# Mutations at the interface of an antibody Fv with a SirA family protein

The binder covered a largely helical surface of a SirA family protein from Bacillota. Along one helix, exposed valine and leucine side chains lay among arginines and glutamates, with a proline just before the helix and a second helix alongside.

Target sequence, possibly a single domain of the protein: MEAVVDARGLMCPEPVLLTRRELQRLKKGKVRVIVDAAAARDNVTRLAQHEGWRVSVREEGNTWLLILEKD

Starting antibody Fv: VH: QVHLQQSGAELLRPGTSVKMSCKASGYTFTSSYIGWTKQRPGHGLEWIGDIYPKNGRTNYNEKFKGKATLTADKSSSTAYMQFSSLTSEDSAIYYCARNGGHPGGGSAMDYWGQGTSVTVSS VL: DIILTQDELSNPVTSGESVSISCRSSKSLVFFEGKSLLNWFLQRPGQSPQLLIYLASRRASGVSDRFSGSGSGTDFTLEISRVKAEDVGVYYCQQDYELPPTFGGGTKLEIK

Computed backbone of the complex, before any changes:
Amino acid sequence: MEAVVDARGLMCPEPVLLTRRELQRLKKGKVRVIVDAAAARDNVTRLAQHEGWRVSVREEGNTWLLILEKD
Amino acid sequence: QVHLQQSGAELLRPGTSVKMSCKASGYTFTSSYIGWTKQRPGHGLEWIGDIYPKNGRTNYNEKFKGKATLTADKSSSTAYMQFSSLTSEDSAIYYCARNGGHPGGGSAMDYWGQGTSVTVSS
Amino acid sequence: DIILTQDELSNPVTSGESVSISCRSSKSLVFFEGKSLLNWFLQRPGQSPQLLIYLASRRASGVSDRFSGSGSGTDFTLEISRVKAEDVGVYYCQQDYELPPTFGGGTKLEIK
């Protein structure tokens, strides 16, 4: 089960809101979140970890790909 | 401009099924969920479920599992909802709406179709 | 499921007056950063719902500044200033906090 959240160009708190809804919809599996602000990266990371998802981050230029996983 | 065009009214017999459509235009169809809502007089608004057109992933309100089936056709930018085993309780107006991911709307249902009226009569 | 309760308006409203519509939630809607996941919709006669307010207090694009949302947690208010004929309809609150999203029973606004 996978989902993608493209939150580039969105301002606080929209990246976190979209990600949270996807975590609720999926419950477990893999969610890829794309953000273009460091605050969004940090806030999505904190949300995901609080909800029991593991987070890894890949950076490319001024964008970040967050990979959220839960078994 | 974002627009969701729903199929026309349906008059149906109990025990049959119905499939209604929601055609999207004015945005990238695969970028947002399409949610479906039931409105019946005296029962308010009830969320049925949603679908992510990019990959067809669905989520259902437990109340409608086994009753509603959501699908999407990327090539026609159209979402569909099918109800099976119709009863008088299914008589309602059904709305589709775009859900989430856009500036100024957050994750809310920001654009709605005009509704499809379904009447189930014996 | 989260239950949202909306009170009825006791009387039709005079054009040009202000009106408040209440919504109470059976569960706190405060998420992660103190924001409340409560939306307001208007359904005018014969029309589909229209998003007015999201995150309890933010106006949707194109919505008049006569509409103002407030509240947090479990108690929310929609304020409509200088009520106009075009404001007639049913106002619904809706929680976006958990699945399934749920709606209040609606509050009908009539003008005398």
């Amino acid at each position: 089960m996978e989902a993608v959240v493209d939150a580039r160009g969105l301002m606080c708190p929209e990246p976190v809101l979209l990600t949270r809804r996807e975590l609720q919809r999926l419950k477990k599996g893999k969610v890829r979140v794309i953000v273009d602000a460091a605050a969004a990266r940090d806030n999505v990371t904190r949300l995901a970890q609080h909800e029991g998802w593991r987070v890894s981050v890949r950076e490319e230029g001024n964008t970040w790909l967050l990979i959220l996983e839960k078994d | 401009q974002v627009h969701l065009q729903q199929s026309g009214a349906e008059l149906l017999r109990p025990g049959t099924s119905v499939k209604m459509s929601c055609k999207a235009s004015g945005y990238t169809f695969t970028s947002s969920y399409i949610g479906w809502t039931k409105q019946r007089p005296g029962h308010g608004l009830e969320w049925i479920g949603d679908i992510y057109p990019k990959n067809g992933r669905t989520n259902y309100n437990e109340k409608f599992k086994g009753k509603a089936t959501l699908t999407a056709d990327k090539s026609s930018s159209t979402a569909y909802m099918q109800f099976s085993s119709l009863t008088s309780e299914d008589s309602a107006i059904y709305y589709c709406a775009r859900n989430g991911g856009h500036p100024g709307g957050g994750s809310a249902m920001d654009y709605w179709g005009q509704g499809t009226s379904v009447t189930v009569s014996s | 499921d989260i239950i949202l309760t909306q009170d009825e308006l006791s009387n039709p409203v005079t054009s040009g007056e202000s009106v408040s519509i209440s919504c109470r939630s059976s569960k706190s809607l405060v998420f992660f950063e103190g924001k409340s996941l409560l939306n307001w919709f208007l359904q005018r006669p014969g029309q589909s719902p229209q998003l007015l307010i999201y995150l309890a207090s933010r106006r949707a694009s194109g919505v008049s500044d006569r509409f103002s949302g407030s509240g947090s947690g479990t108690d929310f208010t929609l304020e409509i200033s200088r009520v106009k004929a075009e404001d007639v309809g049913v106002y619904y609150c809706q929680q976006d906090y958990e699945l399934p999203p749920t709606f209040g029973g609606g509050t009908k606004l009539e003008i005398k």

All structures and outcomes here were computed, and no affinity was measured. Binder residues are marked HC (heavy chain) or LC (light chain) and numbered sequentially along each chain, while unmarked residues belong to the target. Each mutant was compared with the working design, the best one found up to that point.

## The heavy-chain loops

HC G105->N replaced a CDR-H3 glycine that only grazed E14. The mutant came out ahead in the prediction and became the working design. The asparagine made no lasting contact with the target, so the contacts did not explain the gain.

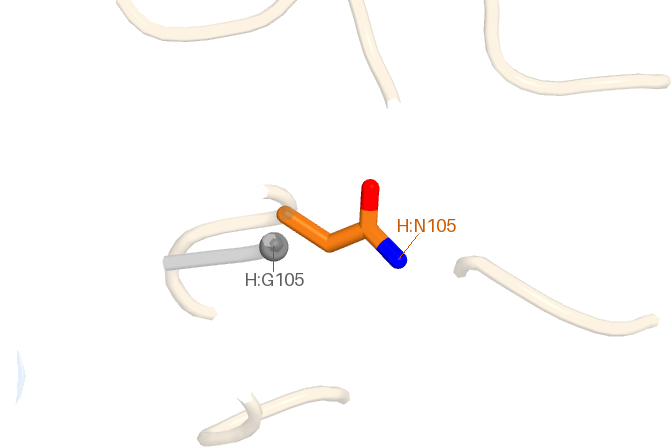
HC G105->N, with no target residue near enough to draw; close-ups show the old side chain in gray, the new one in orange and target residues in blue. In every panel, a dashed line is a polar contact in that particular model; the discussion ignores those that don't recur across predictions.

HC G101->P changed another glycine in that loop, one in marginal contact with L18. It was predicted to boost binding and was carried forward. The proline packed against L18, probably giving the leucine a compact nonpolar partner while also stiffening a glycine-rich loop.

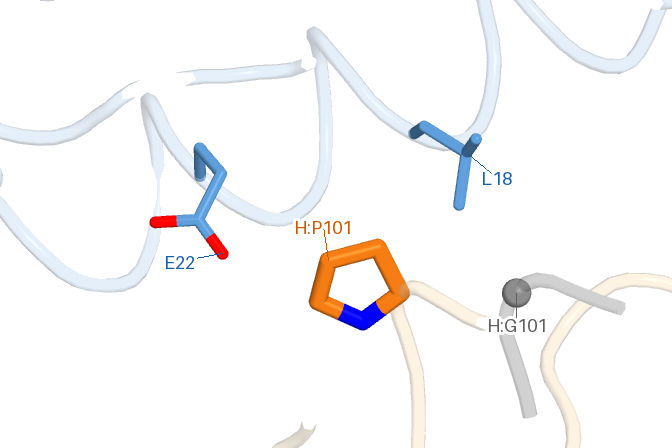
HC G101->P beside target L18 and E22.

HC D50->A removed a CDR-H2 aspartate that formed a salt bridge with R25. By the model, this mutant was far less likely to bind, and no reliable binding arrangement emerged. Alanine cannot offset an arginine's charge, which suggested that the salt bridge anchored this end of the interface.

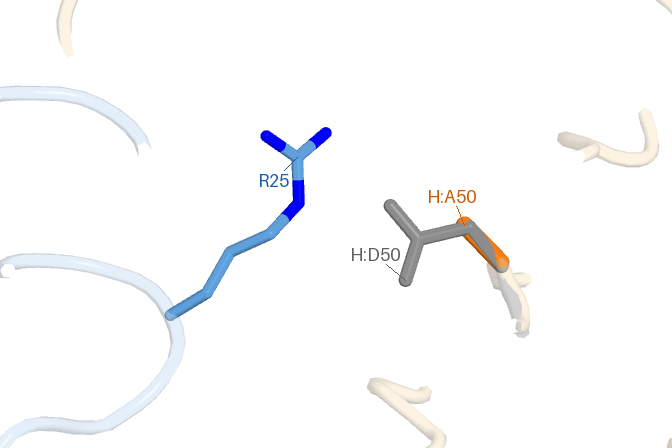
HC D50->A, overlaid on the earlier design's pose, with target R25.

HC N99->S shortened a CDR-H3 residue at the fringe of R21 and R25. The mutant came out behind in the prediction. The serine brushed only R25, while HC S107 gained packing on L18. Such small changes offered no clear reason for the decline.

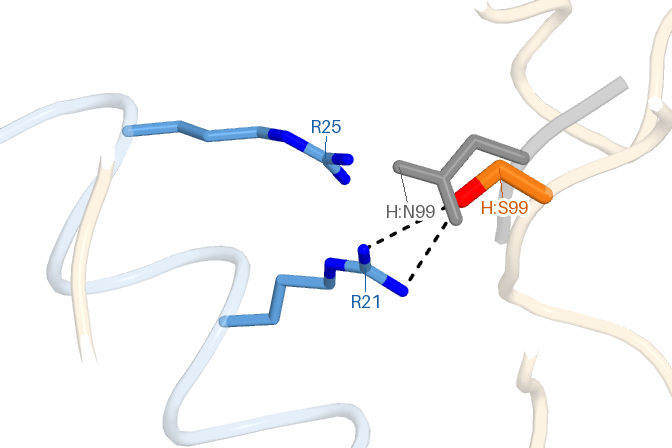
HC N99->S near target R21 and R25.

## Contacts around L17, L18 and R25

LC F31->N exchanged a CDR-L1 phenylalanine that lay against P13, L17 and R20. The mutation was predicted to diminish binding. The binder shifted, leaving the asparagine in faint contact with target H50. HC Y33 traded E22 and R25 for R21, HC D50 gained a salt bridge with R21, and HC Y52 reached L18. A small amide was presumably a poor cover for the nonpolar patch under the ring.

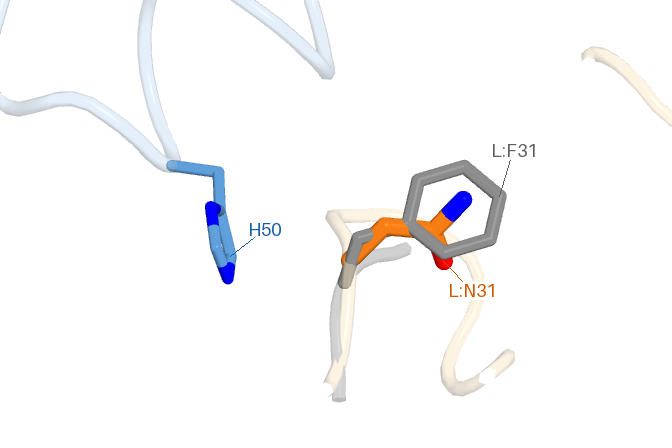
LC F31->N near target H50, with the previous binder overlaid on the new pose.

HC P101->E put a carboxylate in place of the proline resting on L18. The mutant fell far behind in the prediction, and the model could not place it with confidence. A negative charge was probably ill suited to a site against a leucine and near the acidic D6 and E22.

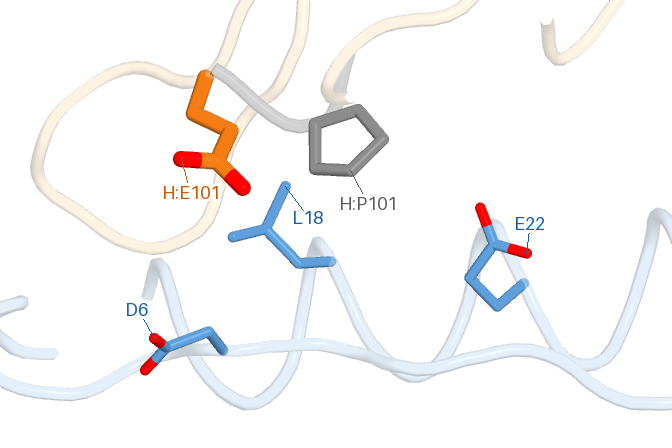
HC P101->E, overlaid on the earlier design's pose, with target D6, L18 and E22.

LC L99->E altered a CDR-L3 leucine that packed against R25. The model made this mutant far more likely to bind, and it became the working design. The glutamate kept the packing and added a salt bridge to R25, likely because its methylenes could lie along the arginine while its carboxylate met the charged tip.

Neighboring contacts also rearranged. HC Y33 moved its packing from R25 to R21, HC G100 replaced HC S107 in making a backbone hydrogen bond to R21, and HC S107 settled against L18. LC D96 lost its salt bridge with R21.

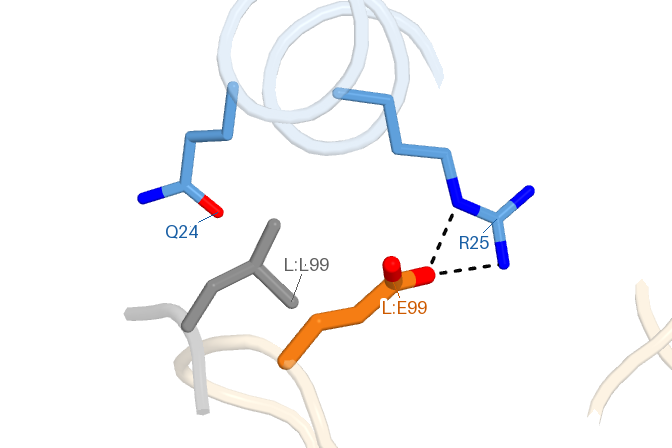
LC L99->E beside target Q24 and R25.

## CDR-L1 and CDR-H1

LC F31->M replaced the ring that now spanned P13, V16, L17 and R20. Predicted binding was essentially unchanged, and the phenylalanine was retained. Methionine kept L17 and R20 but not P13 or V16, while LC F32 lost V16 and LC K35 lost P13. A sizeable nonpolar side chain apparently sufficed here, even without a ring.

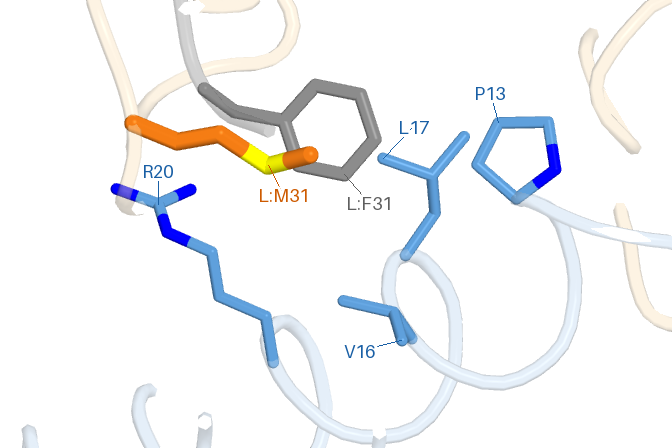
LC F31->M with target P13, V16, L17 and R20.

LC F32->I changed the adjacent phenylalanine, which packed on V16, N43 and R46. The mutation was predicted to diminish binding sharply. The isoleucine held no stable contact with the target. Although hydrophobic, it probably lacked the reach and flat face needed to bridge the two helices.

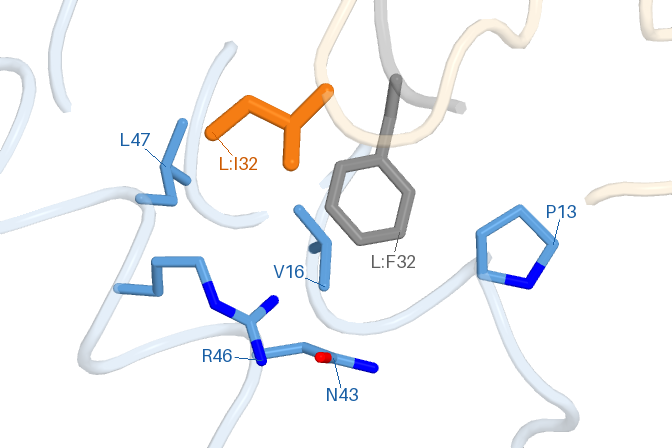
LC F32->I with target P13, V16, N43, R46 and L47.

HC Y33->D replaced a CDR-H1 tyrosine that packed on R21 and E22 and hydrogen-bonded to E22. The mutant came out far behind in the prediction. The aspartate formed a salt bridge with R25, but in a shifted pose where HC Y52 and HC R57 also met that arginine. The salt bridges from HC D50 to R25 and from HC R57 to E22 were lost, as was the packing of HC N59 on R25. The new charge pair apparently could not replace the tyrosine and the network around it.

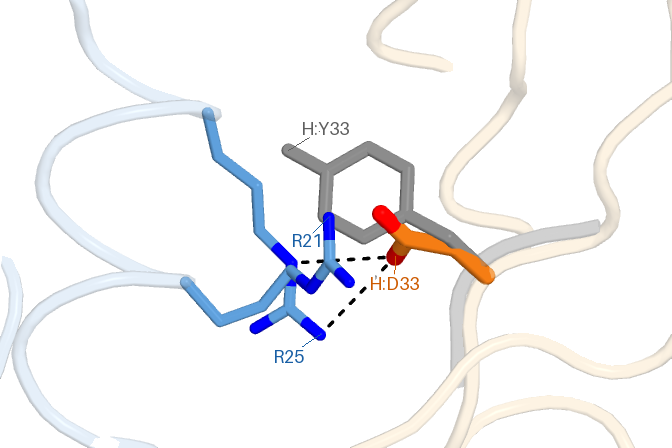
HC Y33->D near target R21 and R25, with the previous binder overlaid on the new pose.

LC F31->E introduced an acid where the phenylalanine covered P13, V16, L17 and R20. By the model, the mutant was less likely to bind. The glutamate packed on L17 and R20 without forming a salt bridge. LC F32 left V16 and gained target H50, LC E33 reached V16, and HC S107 lost L18, while HC Y33 regained R25. Methionine had touched the same residues as this glutamate without penalty, so the likely cost was a charge against a nonpolar patch.

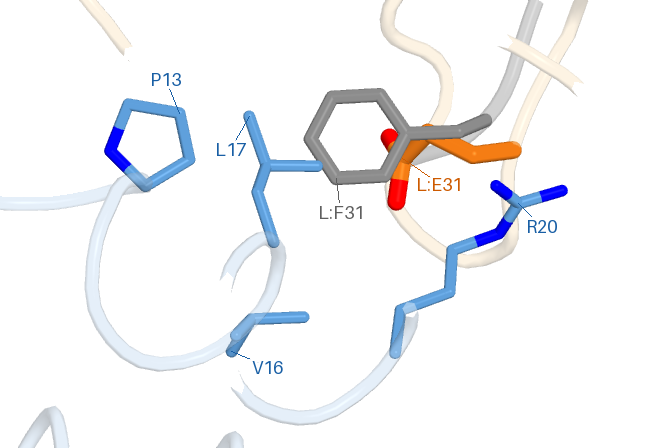
LC F31->E with target P13, V16, L17 and R20.

## The loops along the arginine-rich helix

HC G100->D added a side chain to the glycine whose backbone hydrogen-bonded to R21. This mutant was much less likely to bind, by the model, which found no dependable pose. The aspartate may have crowded nearby L18, or the loop may have needed a backbone shape that glycine adopts most easily.

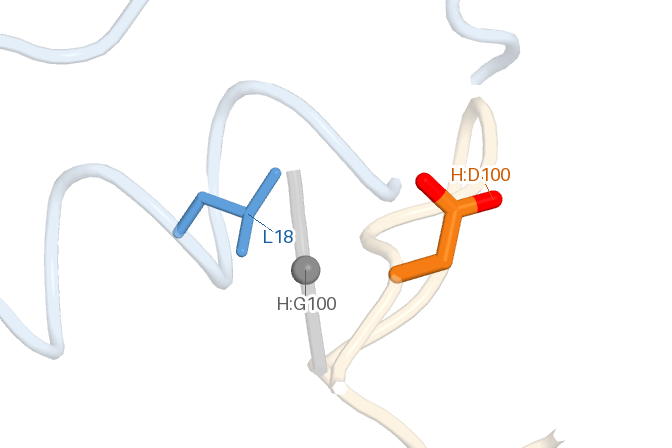
HC G100->D, overlaid on the earlier design's pose, with target L18.

LC Y97->W enlarged a CDR-L3 aromatic that packed on R20 and made a backbone hydrogen bond with it. The predicted result was a steep drop in binding. Tryptophan preserved both interactions, however, so the contacts left the loss unexplained.

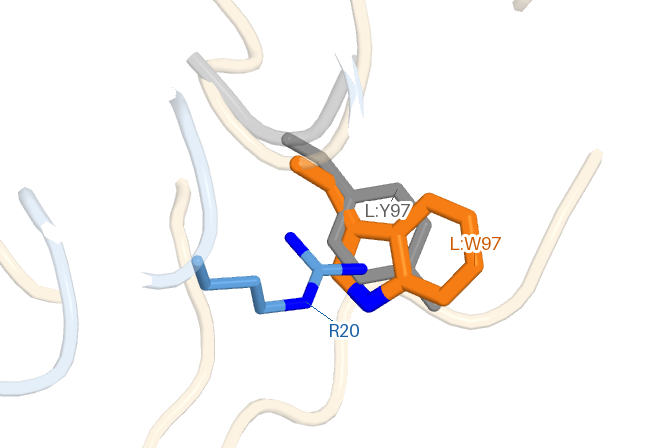
LC Y97->W beside target R20.

LC F31->Q placed a neutral amide at the site facing P13, V16, L17 and R20. The mutant finished far behind in the prediction, without a credible docked arrangement. Glutamine is close to methionine in size, which again pointed to polarity as the problem.

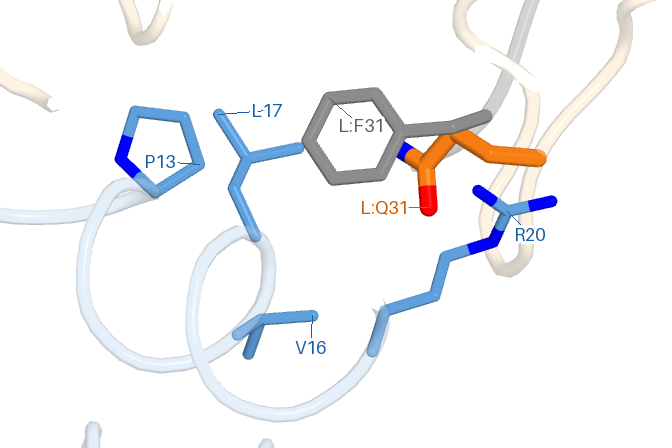
LC F31->Q with target P13, V16, L17 and R20.

HC P101->M swapped the proline on L18 for a longer, flexible nonpolar residue. It was predicted to diminish binding. Methionine reached V5 and E22 as well as L18, and LC E33 gained a salt bridge with R46, but HC Y33 and HC G100 both lost their hold on R21. Proline's compact, rigid shape probably mattered more than broader contact.

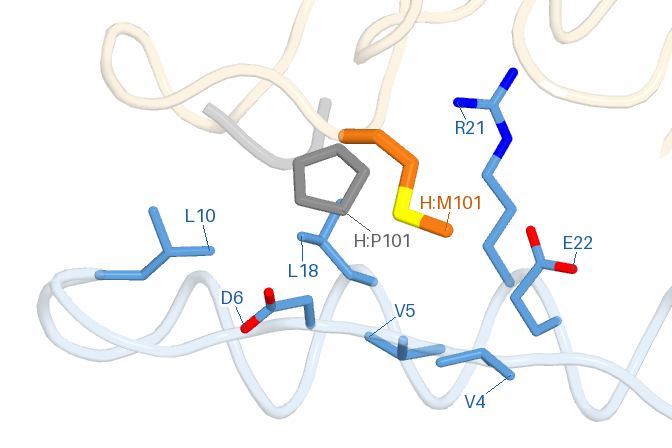
HC P101->M among target residues including V5, L18, R21 and E22.

HC Y33->E substituted a glutamate for the tyrosine lying on R21 and hydrogen-bonded to E22. The model rated the mutant far less likely to bind. The glutamate formed salt bridges with R21 and R25, but the binder shifted. HC D50 switched from R25 to R21, HC R57 lost E22 and HC N59 lost R25, despite new packing by HC Y52 and HC P101. As with aspartate, an acid here seemed to displace the existing charge pairs.

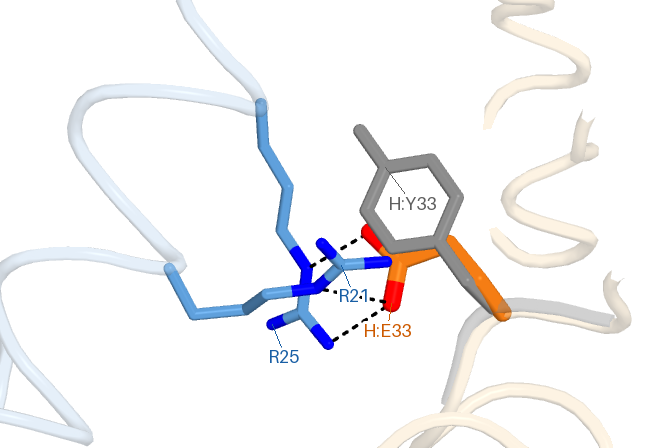
HC Y33->E near target R21 and R25, with the previous binder overlaid on the new pose.

LC F31->N was tested again, now alongside LC E99 and with the original ring covering P13, V16, L17 and R20. It came out far behind in the prediction, and no trustworthy pose was obtained. The penalty exceeded the earlier one, but both were consistent with a site that preferred a nonpolar residue.

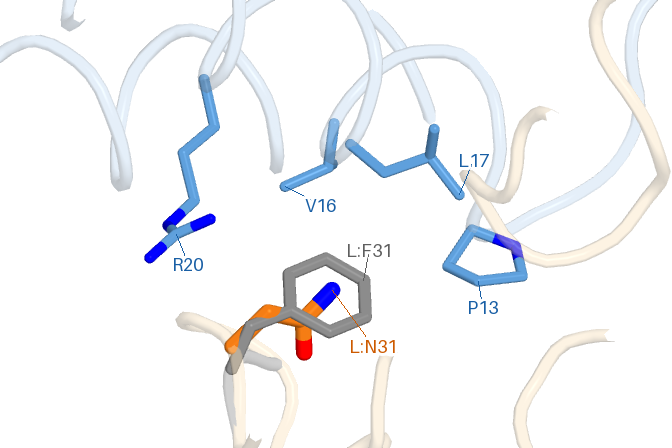
LC F31->N, overlaid on the earlier design's pose, with target P13, V16, L17 and R20.

HC Y33->L put an aliphatic residue in place of the tyrosine engaging R21 and E22. It was predicted to diminish binding greatly, and the binder's placement became uncertain. Together with the acidic mutants, this suggested that the site needed tyrosine's broad ring, its hydrogen bond to E22, or both.

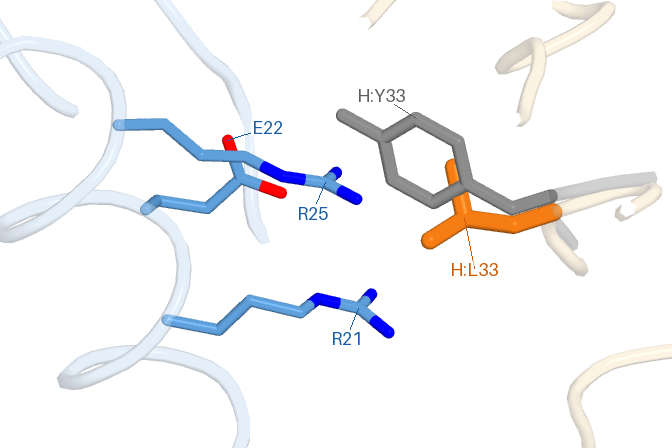
HC Y33->L, overlaid on the earlier design's pose, with target R21, E22 and R25.

## The interface as a whole

The best design carried HC G105->N + HC G101->P + LC L99->E. It came out far ahead of the starting Fv in the prediction, with a confidently modelled interface.

Final sequence: VH: QVHLQQSGAELLRPGTSVKMSCKASGYTFTSSYIGWTKQRPGHGLEWIGDIYPKNGRTNYNEKFKGKATLTADKSSSTAYMQFSSLTSEDSAIYYCARNGPHPGNGSAMDYWGQGTSVTVSS VL: DIILTQDELSNPVTSGESVSISCRSSKSLVFFEGKSLLNWFLQRPGQSPQLLIYLASRRASGVSDRFSGSGSGTDFTLEISRVKAEDVGVYYCQQDYEEPPTFGGGTKLEIK

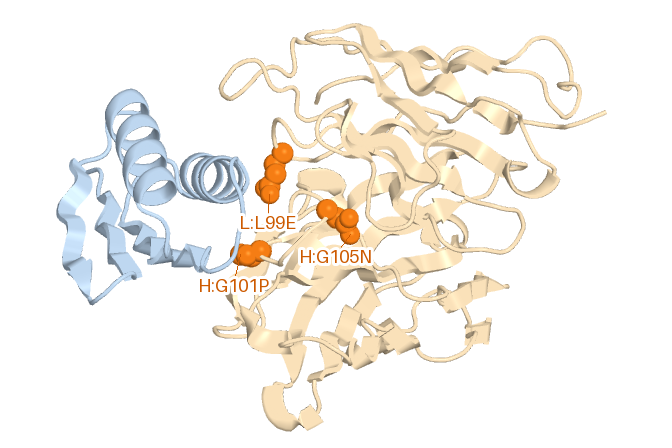
The final complex, with the target in pale blue, the binder in pale orange and side chains that differ from the start as orange spheres.

The predictions favored acidic partners for R25 at HC 50 and LC 99, next to a tyrosine at HC 33 that covered R21 and hydrogen-bonded to E22. Near L18 they favored glycine at HC 100 and a compact proline at HC 101. The patch formed by P13, V16 and L17 was best served by phenylalanine or methionine at LC 31, with phenylalanine at LC 32 extending to N43 and R46. Tyrosine at LC 97, against R20, and asparagine at HC 99 and HC 105 were also preferred over the alternatives tried, for reasons the contacts did not reveal.

The model disfavored polar residues at LC 31, aliphatic replacements for the rings at LC 32 and HC 33, and acids at HC 33, HC 100 or HC 101. On this arginine-rich surface, an added acid improved predicted binding only where it kept the existing packing and supplemented the salt bridge from HC D50 to R25.